The target is an SH3b domain-containing protein from Rhodobacterales.

Target sequence: MGSWGGNVRSGPSTDYPIIGSLKNGDPVVLLRKKKPANDGFNWFKIVYGNGQVGYQWGGILCGFNNKVNGTYGLCENDNRSTPRNYKCSDLTRFRSKEAEQKTKVTFFVGQTDNSFRIYWLDYNGNKKSYKKLSSGMSWTAETYRSHPWAIYRVSANGSETCHSIVKGKRKSSQWLLR

Starting minibinder sequence: MTPAEKALEVAKGLEPGYKVEIDEDKDDGILDVYVELNGQEQMKEIEKSEATLEELKKLAKDSAELLKIIEKH

A model of the two together, with the target as the first chain:
């Protein structure tokens, strides 16, 4: 599941104190659906961050693979959330260029049987492997604005296919892999 | 107009408290439109060829409406 950010509360309504905050694109694990609010969404008990537990309103939660009843819907159907990735058909035009502006890119892997290998595309357009991520793992790359990263899906037999390409943005960005 | 000038003009269409930034990727011909309220942020991308000031204002207004919903919950 993904979150559009906002408050994390100690209980399943706006009457409960705020105990944390999430950023747009942050992943969560749903533990428990609570009673519906008047607005047609449920509140959910969630795991977030480094195993913290709290509650978020379902109207700011979205499914990576499937719509979960009581949430907004699928994350991919909402152009109000994360930056678009680039298509693998464009892979050969991407390479890093000299840049001064540092940024961070965080990769989250949803629930999947696939693994993902994260490559930096260097100044010559060559792939350099930095991390392999499995279901539920995350990693933050310290990089530069406009530096391209290629994400490859690793299937159970070990074959790799290009999944997507992302670039460092002026501000820290988060990418969900599934 | 520069991205900074566009951001100022777009911000005029929003209620007080919103901050707008626009970042151009000249290599790919896209604009990233950031809207922030109280430490929460939404970002949307648009092709520069489609990025009239009117379209930028629409994107920012949609982001601002979502940020209000997020803030309330």
């Amino acid at each position: 599941m993904g979150s559009w950010g906002g408050n994390v509360r100690s209980g399943p309504s706006t009457d409960y104190p705020i105990i944390g905050s999430l950023k747009n694109g942050d992943p969560v694990v749903l533990l428990r659906k609570k009673k519906p609010a008047n607005d047609g969404f449920n509140w959910f008990k969630i795991v977030y961050g480094n195993g913290q537990v709290g509650y978020q309103w379902g109207g700011i939660l979205c499914g990576f693979n499937n719509k979960v009843n009581g949430t907004y819907g699928l994350c991919e159907n909402d152009n109000r959330s994360t930056p678009r990735n680039y298509k693998c058909s464009d892979l050969t035009r991407f390479r890093s260029k000299e840049a001064e502006q540092k940024t961070k890119v965080t990769f989250f892997v949803g629930q999947t049987d696939n693994s993902f290998r994260i490559y930096w595309l260097d100044y010559n357009g060559n792939k350099k492997s930095y991390k392999k991520l499995s279901s539920g793992m995350s990693w933050t790359a310290e990089t530069y604005r406009s530096h391209p990263w290629a994400i490859y899906r690793v299937s159970a037999n070990g074959s790799e296919t290009c999944h997507s390409i992302v670039k460092g943005k002026r501000k820290s960005s988060q990418w969900l892999l599934r | 107009m520069t991205p900074a000038e566009k951001a100022l003009e777009v911000a005029k269409g929003l209620e007080p408290g919103y901050k707008v930034e626009i970042d151009e990727d000249k290599d790919d011909g896209i604009l990233d439109v950031y809207v922030e309220l109280n430490g929460q942020e939404q970002m949307k991308e648009i092709e520069k060829s489609e990025a009239t000031l009117e379209e930028l204002k629409k994107l920012a207004k949609d982001s601002a409406e979502l940020l209000k919903i997020i803030e309330k919950h």

All structures and binding effects described here are computed predictions, not measurements.

## Step 1: K44Y

Lys44, in the binder's third strand, rests against target Arg80. K44Y is evaluated for its effect on binding, and the predicted call is neutral. Tyrosine keeps the contact and adds a hydrogen bond to Arg80, while binder Glu24 loses its backbone hydrogen bond to target Arg145. The gains and losses may cancel, and Lys44 stays.

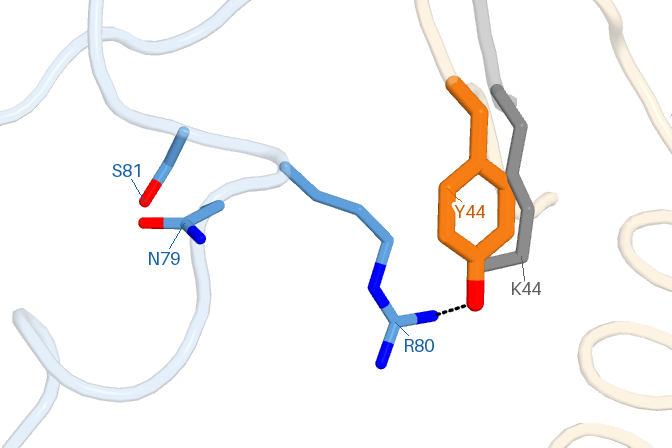
K44Y near target Asn79, Arg80 and Ser81, with the old side chain in gray, the new one in orange and target residues in blue. Each close-up shows one of several predicted models, with close polar atoms joined by dashes; the description keeps to bonds found in a majority of the models.

## Step 2: E21D

Glu21, in the binder's first strand, forms salt bridges with target Arg170 and Lys171. Relative to the best design so far, E21D is predicted to bind about the same. The shorter aspartate still pairs with Arg170 but no longer with Lys171, so keeping a negative charge here may be enough. The substitution is not kept.

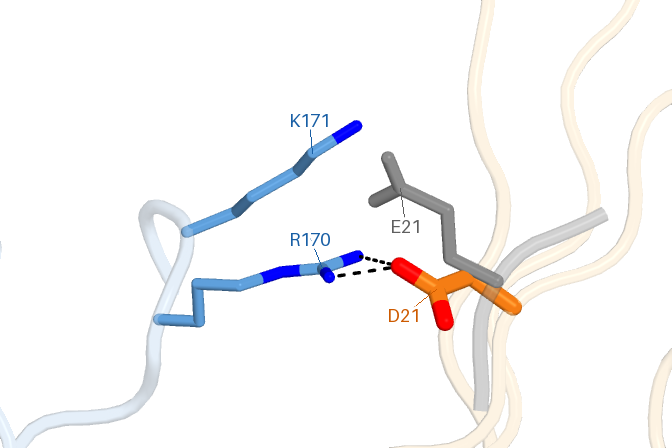
E21D with target Arg170 and Lys171.

## Step 3: E45D

Glu45, in the binder's third strand, hydrogen-bonds to the backbone of target Arg84 and forms a salt bridge with Lys169. Predicted affinity for the E45D variant stays about the same. Aspartate gives up both interactions and pairs with the Arg84 side chain instead, apparently an even trade. Glu45 remains.

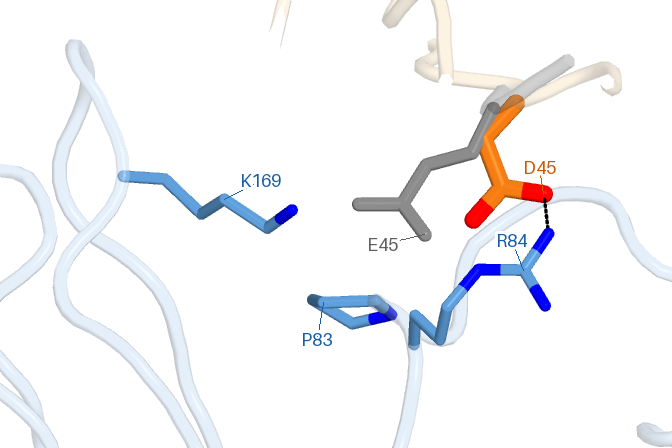
E45D with target Pro83, Arg84 and Lys169.

## Step 4: E45A

E45A removes the carboxylate that links binder Glu45 to target Arg84 and Lys169. In the model, its effect on binding is neutral. Alanine only grazes target Thr82. Together with the aspartate result, this suggests that the side chain adds little net benefit, perhaps because its polar contacts only repay the cost of shedding water. The design is unchanged.

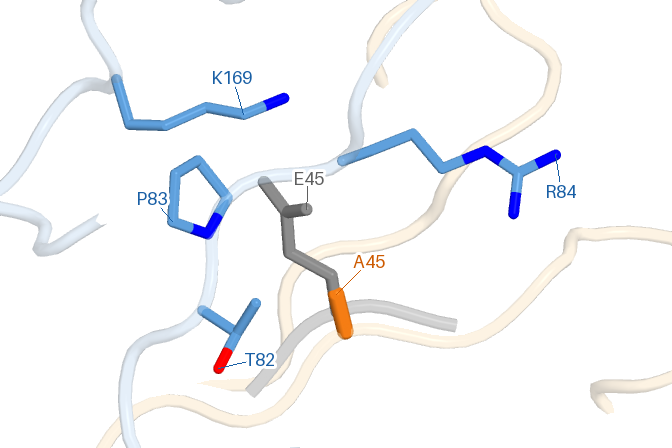
E45A with target Thr82, Pro83, Arg84 and Lys169.

## Step 5: K72Q

Lys72, in the binder's second helix, makes only glancing contact with target Arg9 and Thr14. Compared with the best design so far, K72Q is expected to bind about equally well. Glutamine is just as loosely engaged, so the side chain and its charge probably matter little here. Lys72 is retained.

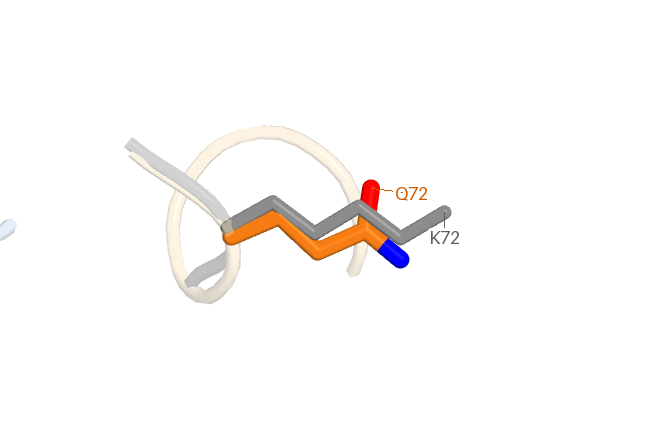
K72Q, with no target residue close enough to be drawn.

## Step 6: E47D

Glu47, in the binder's third strand, only brushes target Arg84. Predicted affinity for the E47D variant is essentially unchanged. Aspartate forms a salt bridge with Arg84, but ion pairs on a protein surface compete with water, which may be why this one brings no clear gain. It is not carried forward.

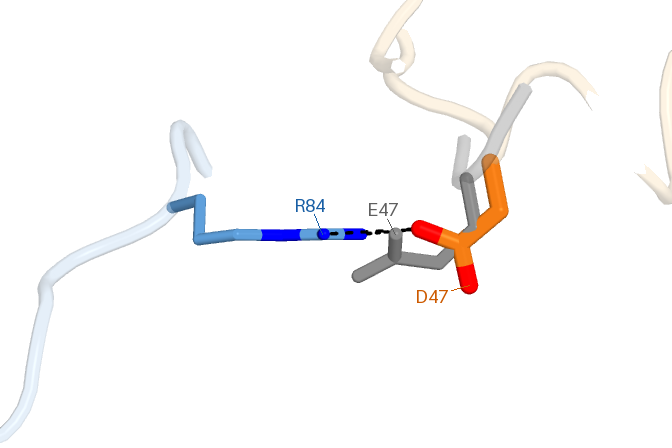
E47D with target Arg84.

## Step 7: L66K

Leu66, in the binder's second helix, lies against target Trp4. When L66K is evaluated, the predicted call is favorable. Lysine maintains the Trp4 contact and adds a salt bridge to target Glu76. It probably suits this spot because its hydrocarbon stem can cover the ring while its charged tip reaches an acidic neighbor. This variant becomes the best design so far.

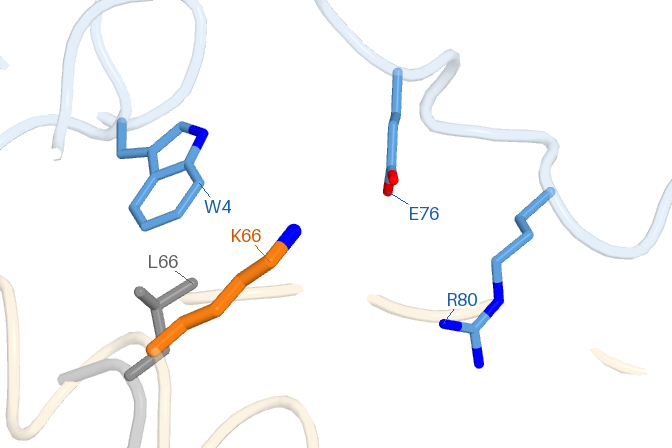
L66K with target Trp4, Glu76 and Arg80.

## Step 8: Q40L

Gln40, in the binder's third strand, hydrogen-bonds to target Ser21 and to the backbone of Gly6 and Leu22. Relative to the best design so far, Q40L is predicted to bind worse. Leucine has no polar side-chain atoms and makes only faint contact with Gly6. The likely cost is that the target's polar groups lose their partner, so Gln40 stays.

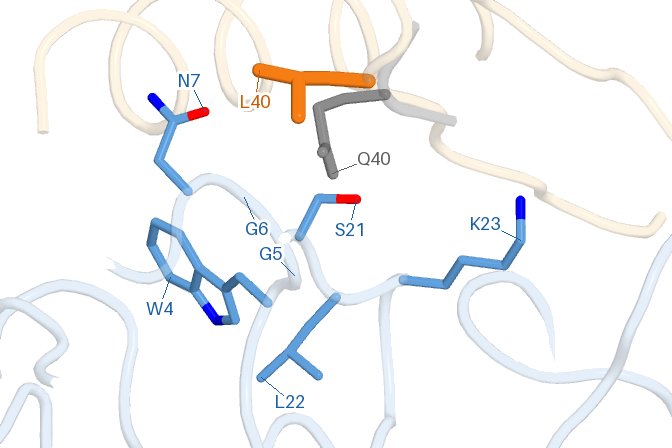
Q40L among target residues including Gly6, Ser21 and Leu22.

## Step 9: H73Y

His73, the binder's last residue, sits against target Trp57 and hydrogen-bonds through its backbone to Arg9. Predicted affinity for the H73Y variant goes up. Tyrosine preserves both interactions and adds a hydrogen bond to target Asp39. The longer aromatic side chain seems to bring a hydroxyl within reach of the acid without leaving the tryptophan. H73Y joins L66K in the design.

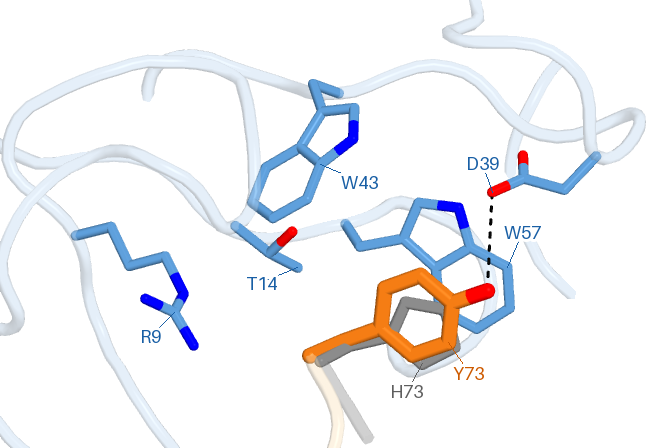
H73Y with target Arg9, Thr14, Asp39, Trp43 and Trp57.

## Step 10: E41V

Glu41, in the binder's third strand, lies along target Lys171 and forms a salt bridge with it. The computed effect of E41V on binding is favorable. Valine keeps the contact without the salt bridge. Elsewhere, a close approach of like charges between binder Asp62 and target Asp78 disappears, as does a hydrogen bond from the binder's Gly39 backbone to target Lys23.

The contacts give no single explanation. Relief of that repulsion may help, as may valine's preference for strands. E41V is carried forward.

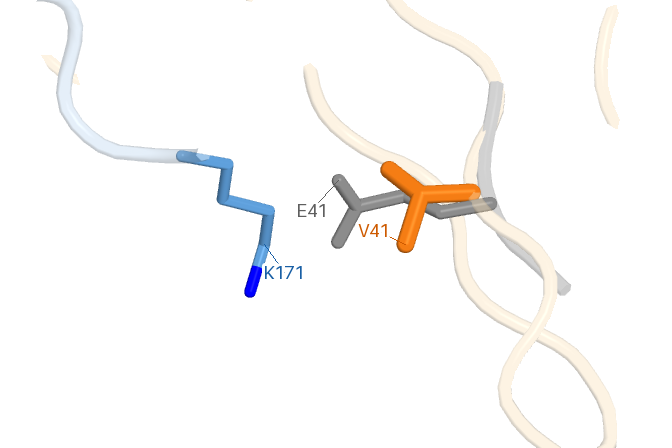
E41V with target Lys171.

## Step 11: L59R

Leu59, in the binder's second helix, lightly touches target Arg80. Against the best design so far, L59R is expected to bind more weakly. The new arginine finds no stable partner, and binder Lys44 and Glu55 both lose their contacts with Arg80. An added positive charge may repel that target arginine and unsettle its surroundings. Leu59 is retained.

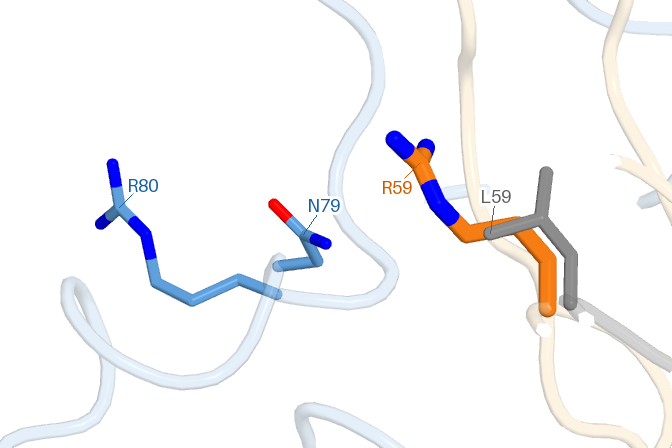
L59R with target Asn79 and Arg80.

## Step 12: I69L

At this stage Ile69, in the binder's second helix, is only loosely in contact with target Trp57 and Ile60. Predicted affinity for the I69L variant rises. Leucine settles against Trp57. Nearby, binder Lys44 gains a hydrogen bond to the backbone of target Asn79, while binder Glu55 loses its salt bridge with Arg80. Leucine branches farther from the backbone than isoleucine, which probably fits both the helix and the tryptophan better. The substitution is kept.

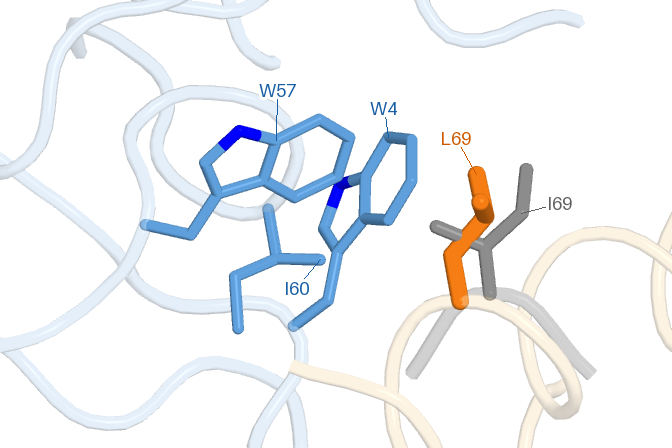
I69L with target Trp4, Trp57 and Ile60.

## Step 13: D23Y

Asp23, in the binder's first strand, touches target Arg145 and Arg170 and forms a salt bridge with Arg145. D23Y is evaluated, and the predicted call is strongly unfavorable. Tyrosine contacts only Arg170. Binder Glu21 also loses its salt bridge to Arg170, and Glu24 its backbone hydrogen bond to Arg145. A bulky, uncharged ring appears to disrupt a network suited to a small acid, so Asp23 stays.

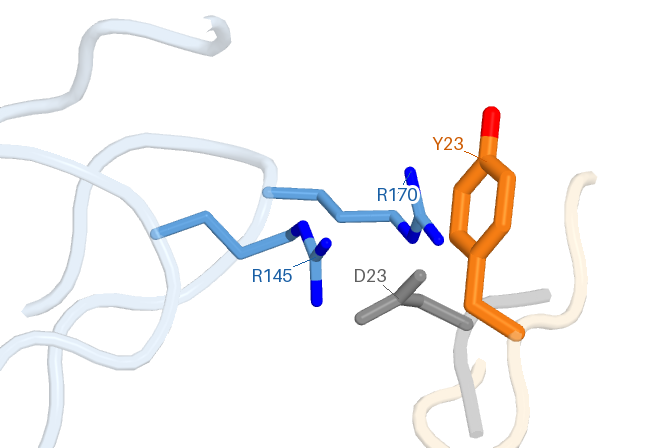
D23Y with target Arg145 and Arg170.

## Step 14: Q42M

Gln42, in the binder's third strand, hydrogen-bonds to target Asn24 and the backbone of Trp4. Relative to the best design so far, Q42M is predicted to bind far worse. Methionine touches the same residues without those bonds, and binder Gln40 loses its own to target Gly6 and Ser21. Similar length is seemingly no substitute for an amide, and the two glutamines may support each other. Q42M is discarded.

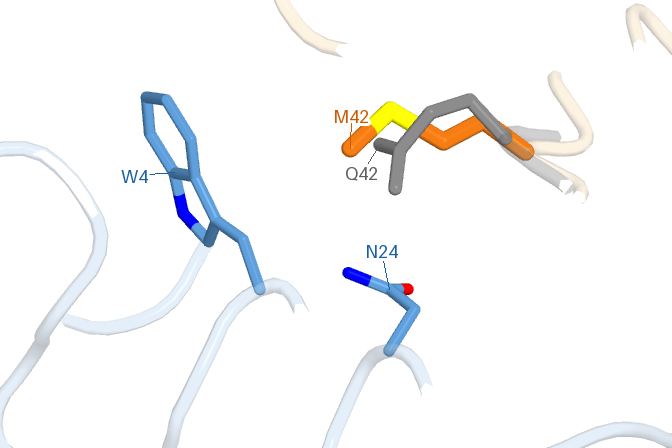
Q42M with target Trp4 and Asn24.

## Step 15: Y34M

Tyr34, in the binder's second strand, lies against target Arg170 and Lys171. Predicted affinity for the Y34M variant drops sharply. Methionine still touches both, so the local contacts alone do not explain the drop. Farther away, binder Asp23 and Glu24 lose contacts with target Arg145, and Asp28 loses its salt bridge with Arg93. A flat, rigid ring may hold the positive side chains in place better than a flexible chain can. Tyr34 remains.

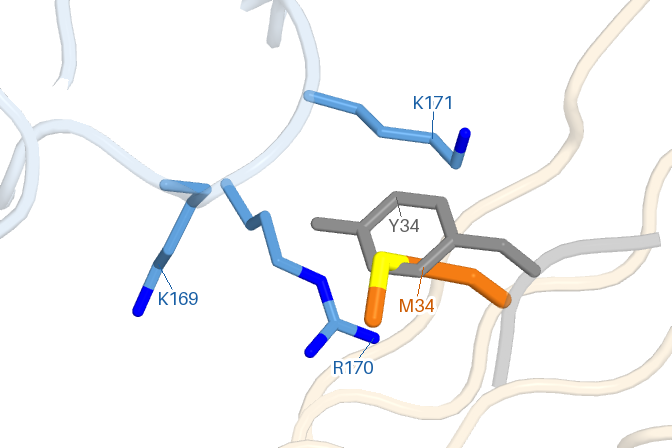
Y34M with target Lys169, Arg170 and Lys171.

## Step 16: E21Q

E21Q keeps the shape of binder Glu21 but removes the charge that pairs with target Arg170 and Lys171. Its computed effect on binding is strongly unfavorable. Glutamine touches Arg170 but cannot form salt bridges. The neighboring acids change partners, with binder Asp23 picking up target Arg170 and Asp25 moving from Lys167 to Arg84. Since aspartate is tolerated here in the starting design, charge seems to matter more than length. Glu21 stays.

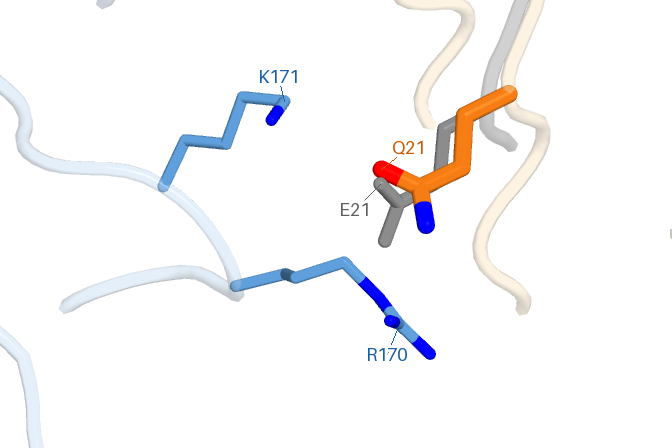
E21Q with target Arg170 and Lys171.

## Step 17: D32P

Asp32, in the binder's second strand, forms a salt bridge with target Lys169. Compared with the best design so far, D32P is expected to bind much more weakly. Proline makes no lasting target contact, and the salt bridges from binder Asp25 to target Lys167 and from Asp28 to Arg93 also vanish. Proline both removes the charge and lacks the backbone NH used in strand pairing, so either could be responsible. Asp32 is retained.

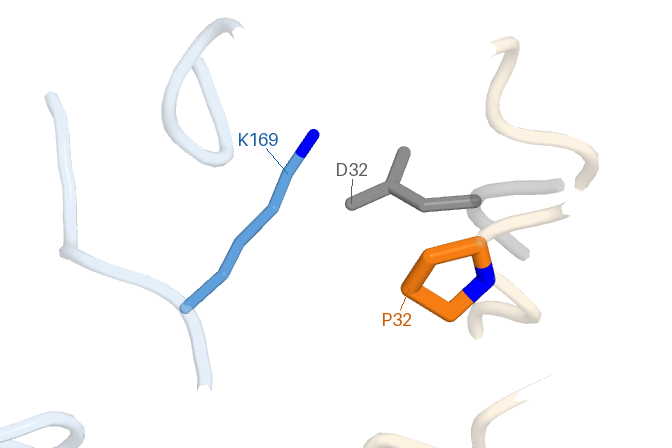
D32P with target Lys169.

## The final design

The best design overall carries E41V/I69L/L66K/H73Y. It is predicted to bind far better than the starting design, and its interface is modelled with confidence.

Final sequence: MTPAEKALEVAKGLEPGYKVEIDEDKDDGILDVYVELNGQVQMKEIEKSEATLEELKKLAKDSAEKLKLIEKY

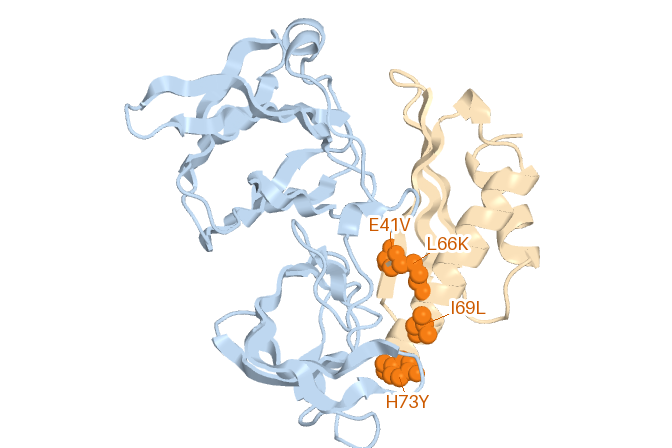
The final complex, with the target in pale blue, the binder in pale orange and the side chains that differ from the start as orange spheres.

## What this target wants from a binder

The predictions favor an acidic face against the target's basic patch. Binder positions 21, 23 and 32 meet target Arg170, Lys171, Arg145 and Lys169, and do best with negative charges, supported by the aromatic ring at 34. Binder Asp25, Asp27 and Asp28 extend the pairing to target Lys167, Lys97 and Arg93, though they are not tested directly. Not every acid is needed: valine is preferred at 41, and position 45 tolerates alanine.

At binder positions 40 and 42, the predictions favor glutamine amides that hydrogen-bond to target Ser21, Asn24 and the nearby backbone. The second helix and the chain end offer most of the gains, through side chains that cover the target's tryptophans. Leu69 and Tyr73 meet target Trp57, with the tyrosine also reaching Asp39. Lys66 meets Trp4 and an acidic partner, which is Glu76 at first and Asp78 in the final model.

The modelled results argue against neutralizing position 21, putting a bulky ring at 23 or proline at 32, exchanging the ring at 34 for a flexible chain, making 40 or 42 hydrophobic, and placing arginine at 59 beside target Arg80. The substitutions tried at binder positions 44, 45, 47 and 72 make little predicted difference, even when they create a new polar contact.